Target, a DUF768 domain-containing protein from Comamonadaceae: MSVNFQLDEDEDRDPVGPRPRDPVALFTQAAVDVGLLKQGDKLDQNVIALCMRVVDAAAAIGDQYRIPDMPEDTVGDHIRAELYD

Starting minibinder, 92 residues: DEIIEFAERVLKLLKRVLEALTNNVEFSPELQRKIKSFIRAIDRLKKSGGKISEAELISGIIRLIKEALKIIIEVVKEKKRQKKKEEEKNNG

Predicted structure:
Amino acid sequence: MSVNFQLDEDEDRDPVGPRPRDPVALFTQAAVDVGLLKQGDKLDQNVIALCMRVVDAAAAIGDQYRIPDMPEDTVGDHIRAELYD
Amino acid sequence: DEIIEFAERVLKLLKRVLEALTNNVEFSPELQRKIKSFIRAIDRLKKSGGKISEAELISGIIRLIKEALKIIIEVVKEKKRQKKKEEEKNNG
């Protein structure tokens, strides 16, 4: 019985990530950037949930408004694009 | 002006979240100044709503959301750090 997993991949080196919208990674990186976490540490799930609730509430408000030059997009779509990338 | 209404609603949300998180909690003077400065930035953006383009207002709101998230994370981590230190002191 052999294991098909990779022990330690250089995920930072993986050039293709088909998931640019990862809010947990965004929140974690922001905390690392300001010195609140060490790299590799995880945010508390309660902190993650709070941050997601705030972003979701702001985006839901934005979903009620359209961008005048791009009527297919809501303001909420732009909030998600900026914050989840 | 619909985008001004959007801005007012989101900024009200951010302000309420921060007020709830900081209620009945003592923070360092530095963190308190960050929170006050953020609240003033909210007020400045609201006053600019009729004077700047809609794209600039939306970008400003998104920037303030990012700033709010950083402050929220800092506040929650500081509250937990202070509580842990007091418990260890009392038990040691």

The site was a largely hydrophobic helical surface bordered by loops. The binder's first helix lay along target Leu50 to Tyr65. Its third helix covered target Phe27, Cys51, Ile79 and Leu83, with salt bridges to target Asp44 and Glu82 at the margins. All structures and outcomes here came from computational prediction, and none was measured in a lab.

## Step 1

For p.Glu5Met/p.Leu69Gly/p.Glu74Tyr, predicted binding was down from the starting design, which remained the running best. The variant had no reliable pose. Binder Leu69 had sat against target Phe27, Cys51, Val54 and Val55, and glycine would probably leave a cavity there and loosen the helix. Binder Glu5's hydrogen bond to target Tyr65 and Glu74's contact with target Leu36 were also at stake.

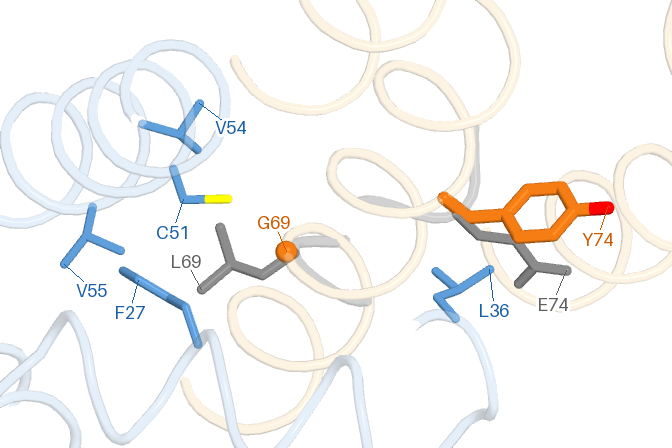
p.Leu69Gly/p.Glu74Tyr near target Phe27, Leu36, Cys51, Val54 and Val55, with old side chains gray, new ones orange and target residues blue. The close-ups each come from a single predicted structure, whose polar contacts are dashed; the description keeps to bonds found in a majority of the models.

## Step 2

The p.Val10Ile/p.Lys70His/p.Lys77Arg variant was predicted to bind worse and was dropped. Binder Val10 had touched target Ala58 and Ile61, Lys70 had rested on target Val34, and Lys77 had grazed target Leu36 and Leu37. With the variant's placement uncertain, the contacts offered no explanation.

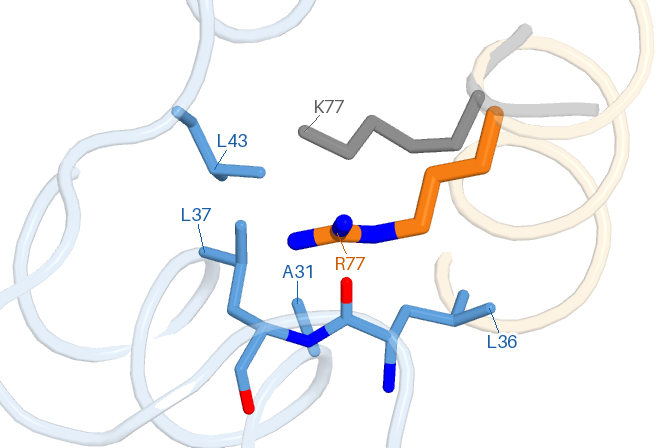
p.Lys77Arg, laid onto the earlier pose, near target Ala31, Leu36, Leu37 and Leu43.

## Step 3

The interaction made by p.Ile3Arg/p.Glu5Trp/p.Leu13Glu/p.Ile65Val lost predicted strength against the running best. No dependable pose emerged. Glutamate at binder position 13 would bring a charge against target Ala57 and Ala58, while valine at 65 would reach less far toward target Ile79 and Leu83. Either could have contributed, as could the first-helix substitutions beside target Tyr65.

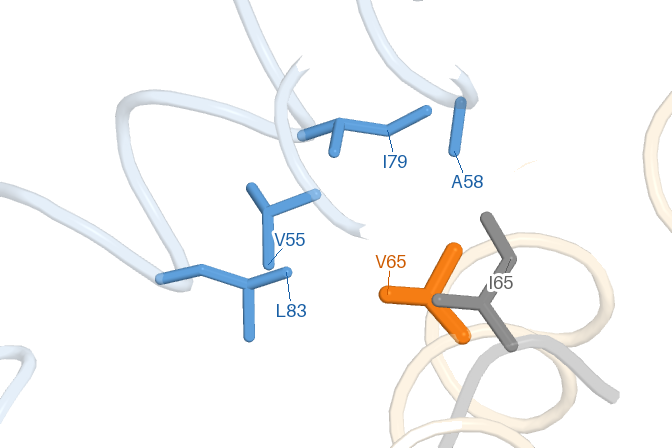
p.Ile65Val near target Val55, Ala58, Ile79 and Leu83.

## Step 4

The call for p.Phe6Leu/p.Arg9Phe/p.Lys80Leu was lower predicted binding, and the variant could not be placed with confidence. Binder Phe6 had spanned target Ile61, Gly62, Tyr65, Val75 and Ile79, a surface leucine might cover less fully. The other replacements could reproduce neither binder Arg9's hydrogen bonds to target Gln64 and Tyr65 nor Lys80's salt bridge to target Asp44.

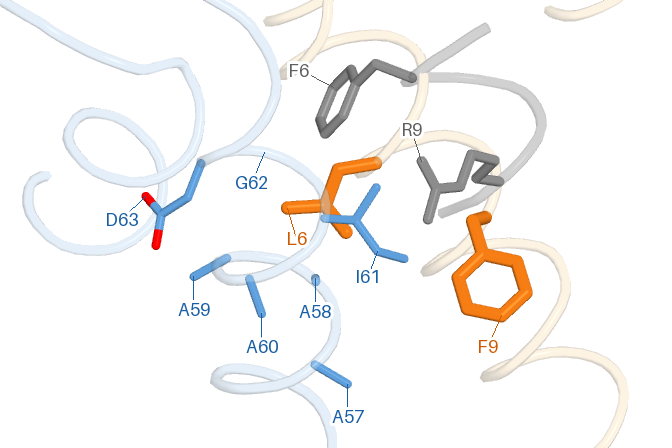
p.Phe6Leu/p.Arg9Phe, laid onto the earlier pose, near target Ala57, Ala58, Ile61 and Gly62.

## Step 5

With p.Glu5Thr/p.Leu13Met/p.Lys66Leu/p.Glu74Arg, the modelled interface bound worse. Its geometry was unresolved. Leucine could not keep binder Lys66's salt bridge to target Glu82, and threonine was perhaps too short to replace Glu5 against target Tyr65. The effects of a more flexible side chain at binder position 13 and a reversed charge at 74 could not be separated from these.

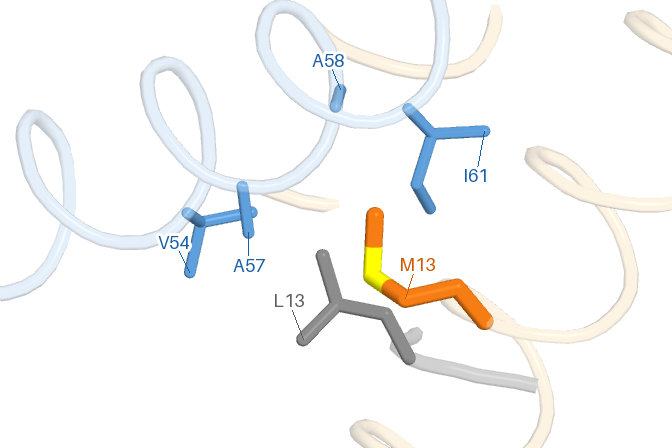
p.Leu13Met near target Val54, Ala57, Ala58 and Ile61.

## Step 6

The p.Arg9Trp/p.Ile62Ala variant lost computed strength and had no trustworthy pose. Binder Ile62, on the third helix, had leaned on target Ile79 and Glu82, so alanine probably left a gap. Tryptophan at binder position 9 was also a poor stand-in for arginine's flexible reach toward target Gln64 and Tyr65.

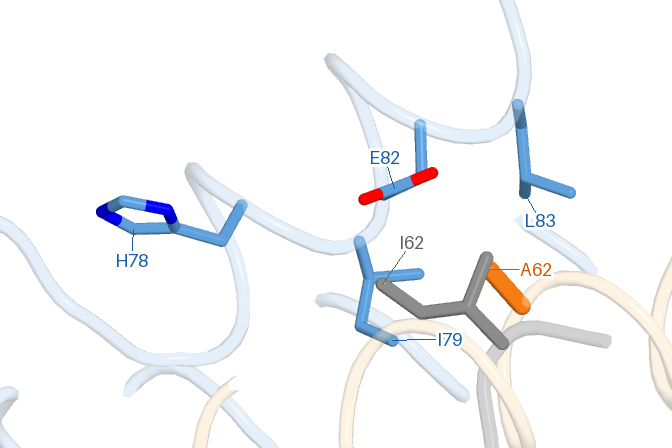
p.Ile62Ala near target His78, Ile79, Glu82 and Leu83.

## Step 7

For p.Phe6Val/p.Val10Leu/p.Ala41Ser/p.Lys83Glu, expected binding was down, with no settled pose. Binder Ala41 and Lys83 had made no lasting target contact, and Val10 had sat by target Ala58 and Ile61. The likeliest cost was shrinking binder Phe6, since valine could hardly bridge target Ile61, Tyr65 and Ile79 as the ring had.

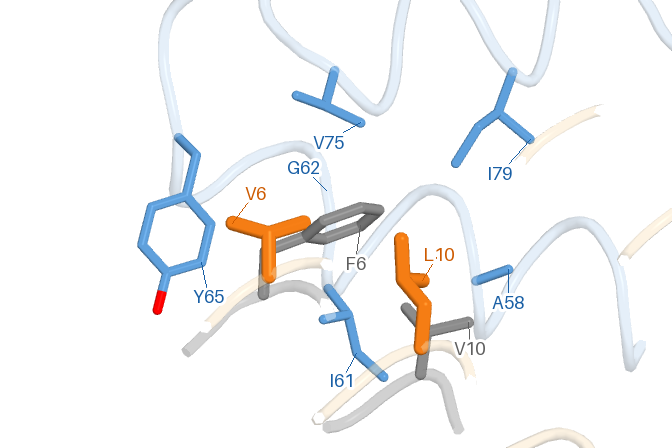
p.Phe6Val/p.Val10Leu near target Ala58, Ile61, Gly62, Tyr65, Val75 and Ile79.

## Step 8

The p.Glu2Phe/p.Phe6Trp/p.Glu74Lys interface was predicted to bind worse, and its arrangement was uncertain. Binder Glu2 and Glu74 had lain at opposite edges, on target Tyr65 and Leu36 respectively. Tryptophan may have been too large for the hollow that binder Phe6 occupied over target Gly62, although it was not tested alone.

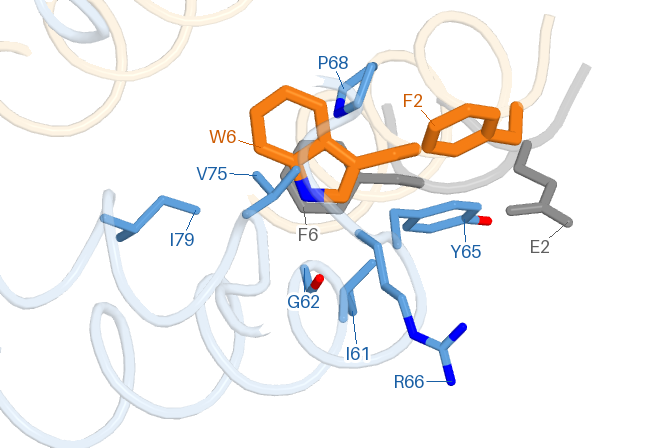
p.Glu2Phe/p.Phe6Trp near target Ile61, Gly62, Tyr65, Pro68, Val75 and Ile79.

## Step 9

The interaction made by p.Leu14Trp/p.Lys66Tyr/p.Ile73Tyr weakened in the prediction, which gave no clear pose. Binder Ile73 had nestled among target Leu36, Val47 and Cys51, where a rigid ring with a hydroxyl might fit badly. The variant also gave up the charge facing target Glu82 and added bulk where binder Leu14 had only brushed target Val54.

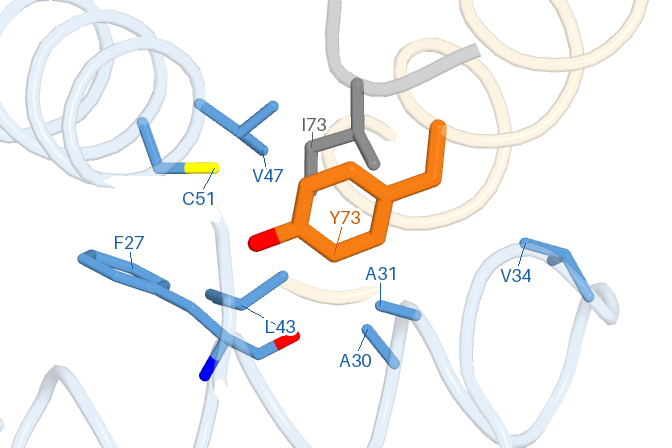
p.Ile73Tyr near target Phe27, Ala30, Ala31, Val34, Val47 and Cys51.

## Step 10

The call for p.Glu5Met/p.Val10Ile/p.Leu69Gln was reduced predicted binding, without a credible pose. Glutamine at binder position 69 kept roughly leucine's size but would put a polar amide against target Phe27, Val54 and Val55. Together with step 1, this suggested a need for hydrophobic bulk there, though both variants also carried p.Glu5Met.

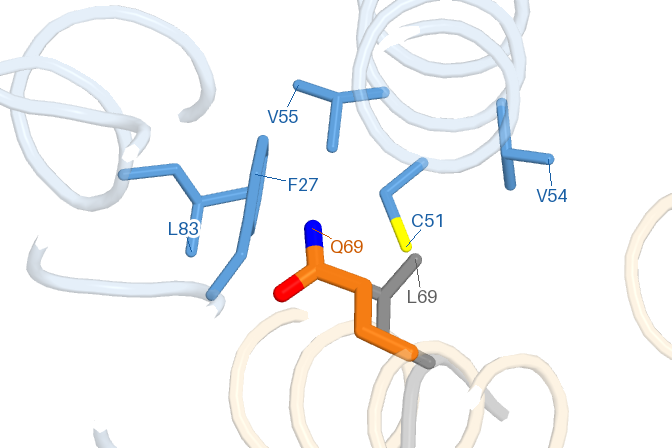
p.Leu69Gln near target Phe27, Cys51, Val54, Val55 and Leu83.

## Step 11

With p.Ile62His/p.Glu74Val, the computed interface bound worse and could not be positioned reliably. A flat, polar histidine may have matched target Ile79 less well than binder Ile62 had. Valine at binder position 74, near target Leu36, favors helices less than glutamate does and could also have mattered.

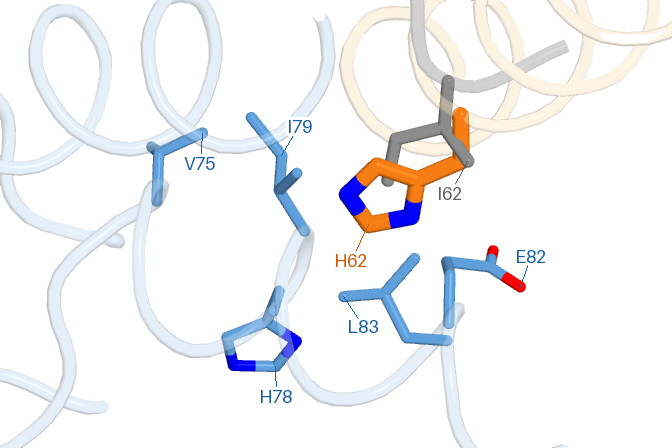
p.Ile62His near target Val75, His78, Ile79, Glu82 and Leu83.

## Step 12

The p.Ile3His/p.Phe6Val variant lost predicted strength, so the starting design was still the running best. Its pose was again doubtful. Binder Ile3 had only skimmed target Tyr65, Arg66 and Val75, making the loss of the well-packed Phe6 ring the more plausible cause, as in step 7.

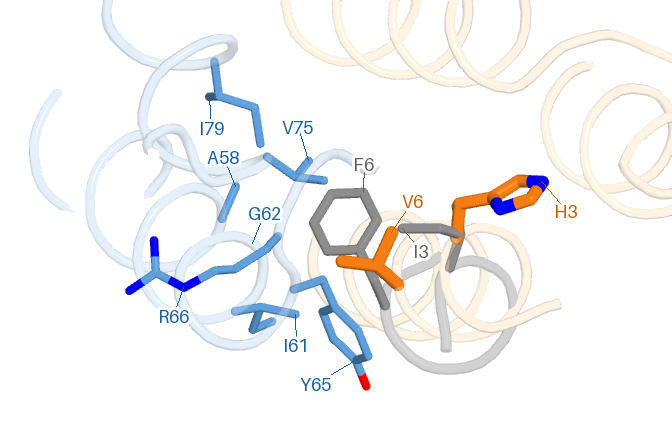
p.Ile3His/p.Phe6Val near target Ile61, Gly62, Tyr65, Arg66, Val75 and Ile79.

## Step 13

For p.Leu11Lys/p.Ile73Leu, predicted binding was up by a large margin, and the variant became the running best. Binder Leu73 kept target Leu36 and Cys51 but exchanged Val47 for Ala30 and Ala31. Leucine branches farther from the backbone than isoleucine, which may have suited the surface formed by these small residues. Binder position 11 made no sustained target contact before or after, though an indirect effect could not be excluded.

Elsewhere, binder Lys70 gained a salt bridge to target Asp33, Leu13 reached target Ile61, and Ile62 met target His78. Binder Val10 lost its packing, and Glu74 left target Leu36.

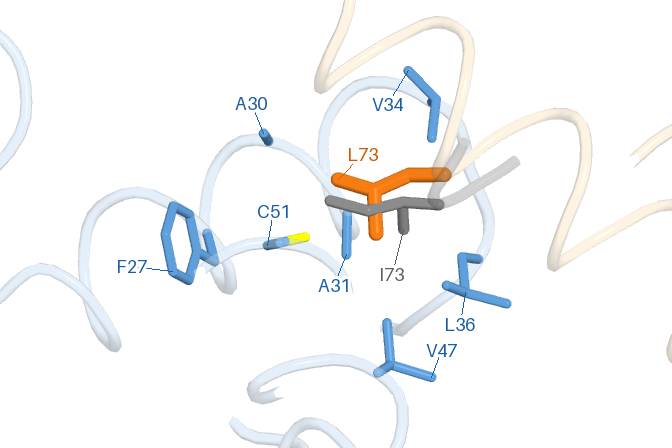
p.Ile73Leu near target Phe27, Ala30, Ala31, Leu36, Val47 and Cys51.

## Step 14

The p.Glu2Asn/p.Ile3Phe/p.Lys77Arg/p.Lys80Arg interface was predicted to bind better, and all four substitutions were carried forward. Binder Phe3 lay against target Tyr65, Pro68 and Val75, where isoleucine had made only glancing contact, while Asn2 and Glu5 loosened their hold on target Tyr65.

On the third helix, binder Lys80 had by now been merely grazing target Leu36, and the longer Arg80 restored the salt bridge to target Asp44. Binder Arg77 hydrogen-bonded to the backbone of target Gly35, whereas lysine had used Val34. Better coverage at both edges was a plausible explanation.

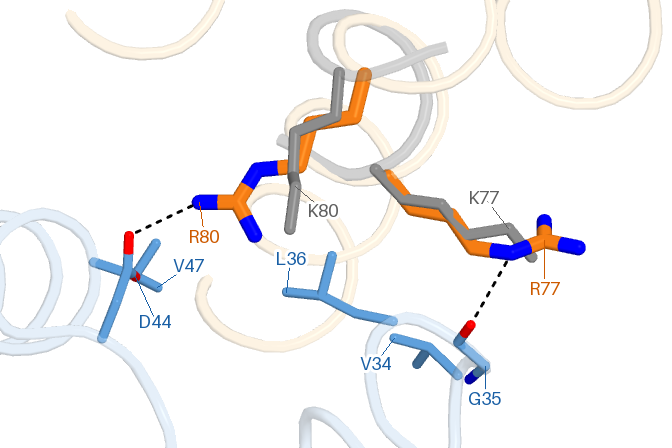
p.Lys77Arg/p.Lys80Arg near target Val34, Gly35, Leu36, Asp44 and Val47.

## Step 15

The interaction made by p.Asn2Ile/p.Val17Thr/p.Glu74Gln gained modelled strength, giving a new running best. Binder Ile2 settled on target Tyr65 and Pro68, rings that suit a nonpolar partner, where asparagine had scarcely met Tyr65. Binder Glu5 and Arg9 picked up packing on that tyrosine, and Phe3 shifted from target Tyr65 and Val75 to Ile67. These gains may have outweighed the fainter contacts of binder Thr17 with target Val54 and Gln74 with target Val34.

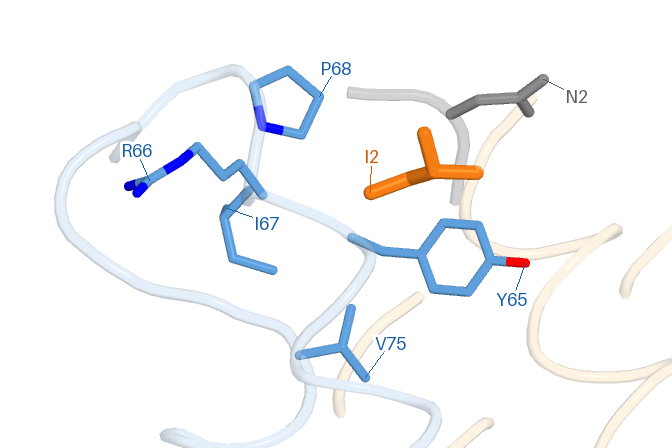
p.Asn2Ile, with the old binder laid onto the new pose, near target Tyr65, Ile67 and Pro68.

## Step 16

The call for p.Glu5Ala/p.Leu13Ile/p.Lys70Tyr was a steep fall in predicted binding, and the variant was discarded. Binder Tyr70 traded lysine's salt bridge to target Asp33 for a hydrogen bond and added contact with target Ala30. Binder Ile13 kept target Ala57 and Ile61 but lost Ala58. Ala5 still touched target Tyr65, though binder Arg9 no longer packed there and Ile2 left target Pro68. A reseated first helix may have been costly, but it made new contacts too, and the size of the fall was not explained.

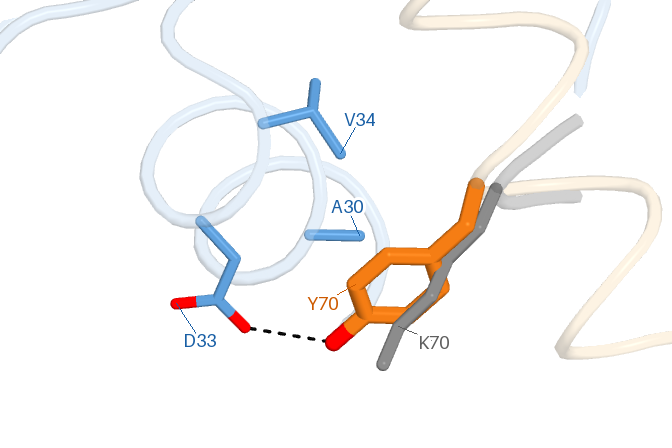
p.Lys70Tyr near target Ala30, Asp33 and Val34.

## Step 17

With p.Val10Leu/p.Glu54Asp, the computed interface bound better, and this became the running best. Binder Leu10 just reached target Ala58, where valine had lost contact. Binder Asp54, like glutamate before it, lay on target Ile67 and Asp69 and hydrogen-bonded to the Asp69 backbone despite the nearby like charge. Binder Ile58 gained target Val75, while Phe3 left target Ile67. These small shifts did not clearly account for the gain.

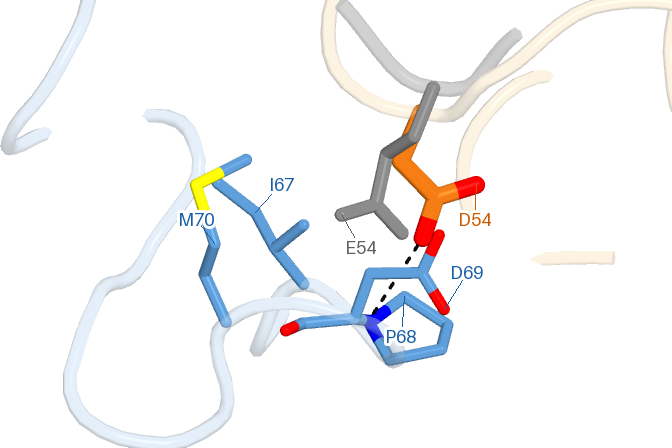
p.Glu54Asp near target Ile67, Pro68, Asp69 and Met70.

## Step 18

The p.Ile35Val/p.Glu67Asp/p.Lys70Leu variant roughly kept the predicted strength of the running best and was not adopted. Binder positions 35 and 67 stayed clear of the target. Binder Leu70 preserved packing on target Ala30 and Val34 but lost the Asp33 salt bridge. Binder Arg77 added a hydrogen bond to the target Val34 backbone, and Leu73 slipped off target Leu36. The salt bridge thus appeared dispensable, so its loss alone was unlikely to explain step 16.

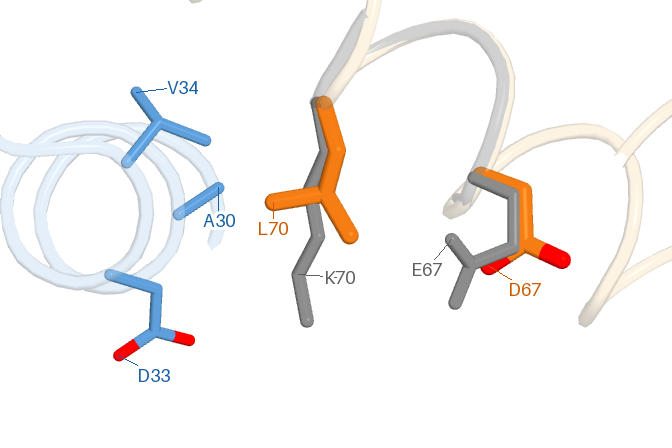
p.Glu67Asp/p.Lys70Leu near target Ala30, Asp33 and Val34.

## The resulting design

The best design overall came from step 17 and accumulated the substitutions of steps 13, 14, 15 and 17. It had a confidently modelled interface and was predicted to bind far better than the start.

Final sequence: DIFIEFAERLKKLLKRTLEALTNNVEFSPELQRKIKSFIRAIDRLKKSGGKISDAELISGIIRLIKEALKIILQVVREKRRQKKKEEEKNNG

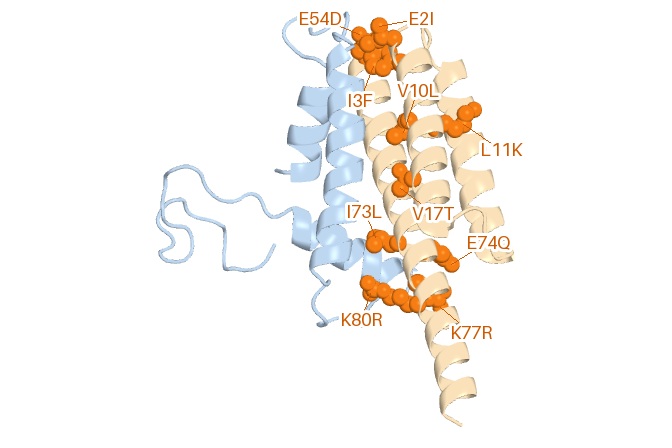
The final complex, with the target pale blue, the binder pale orange and side chains that differ from the start as orange spheres.

## What this target wants

Because no substitution was tested alone, these preferences are inferences. The predictions favored a hydrophobic center on the binder: Phe6 between target Ile61, Tyr65 and Ile79, Leu13 over target Ala57 and Ala58, Ile62 and Ile65 on target Ile79 and Leu83, and Leu69 against target Phe27, Cys51, Val54 and Val55. Leucine at binder position 73, facing target Ala30 and Ala31, accompanied the largest predicted gain.

At the edges, they favored nonpolar binder Ile2 and Phe3 by target Pro68, with Glu5 and Arg9 hydrogen-bonding to target Tyr65. Long, basic side chains suited the other end, with binder Arg77 at the target Gly35 backbone and Arg80 at target Asp44. Binder position 70 accepted lysine or leucine over target Ala30 and Val34.

The predictions disfavored variants that resized binder Phe6, shrank Ile62, Ile65 or Leu69, or put polar groups at positions 13, 62, 69 or 73. Every variant that replaced binder Glu5, Arg9, Leu13 or Lys66 was also predicted to bind worse, so these residues are reasonable ones to keep until they are tested singly.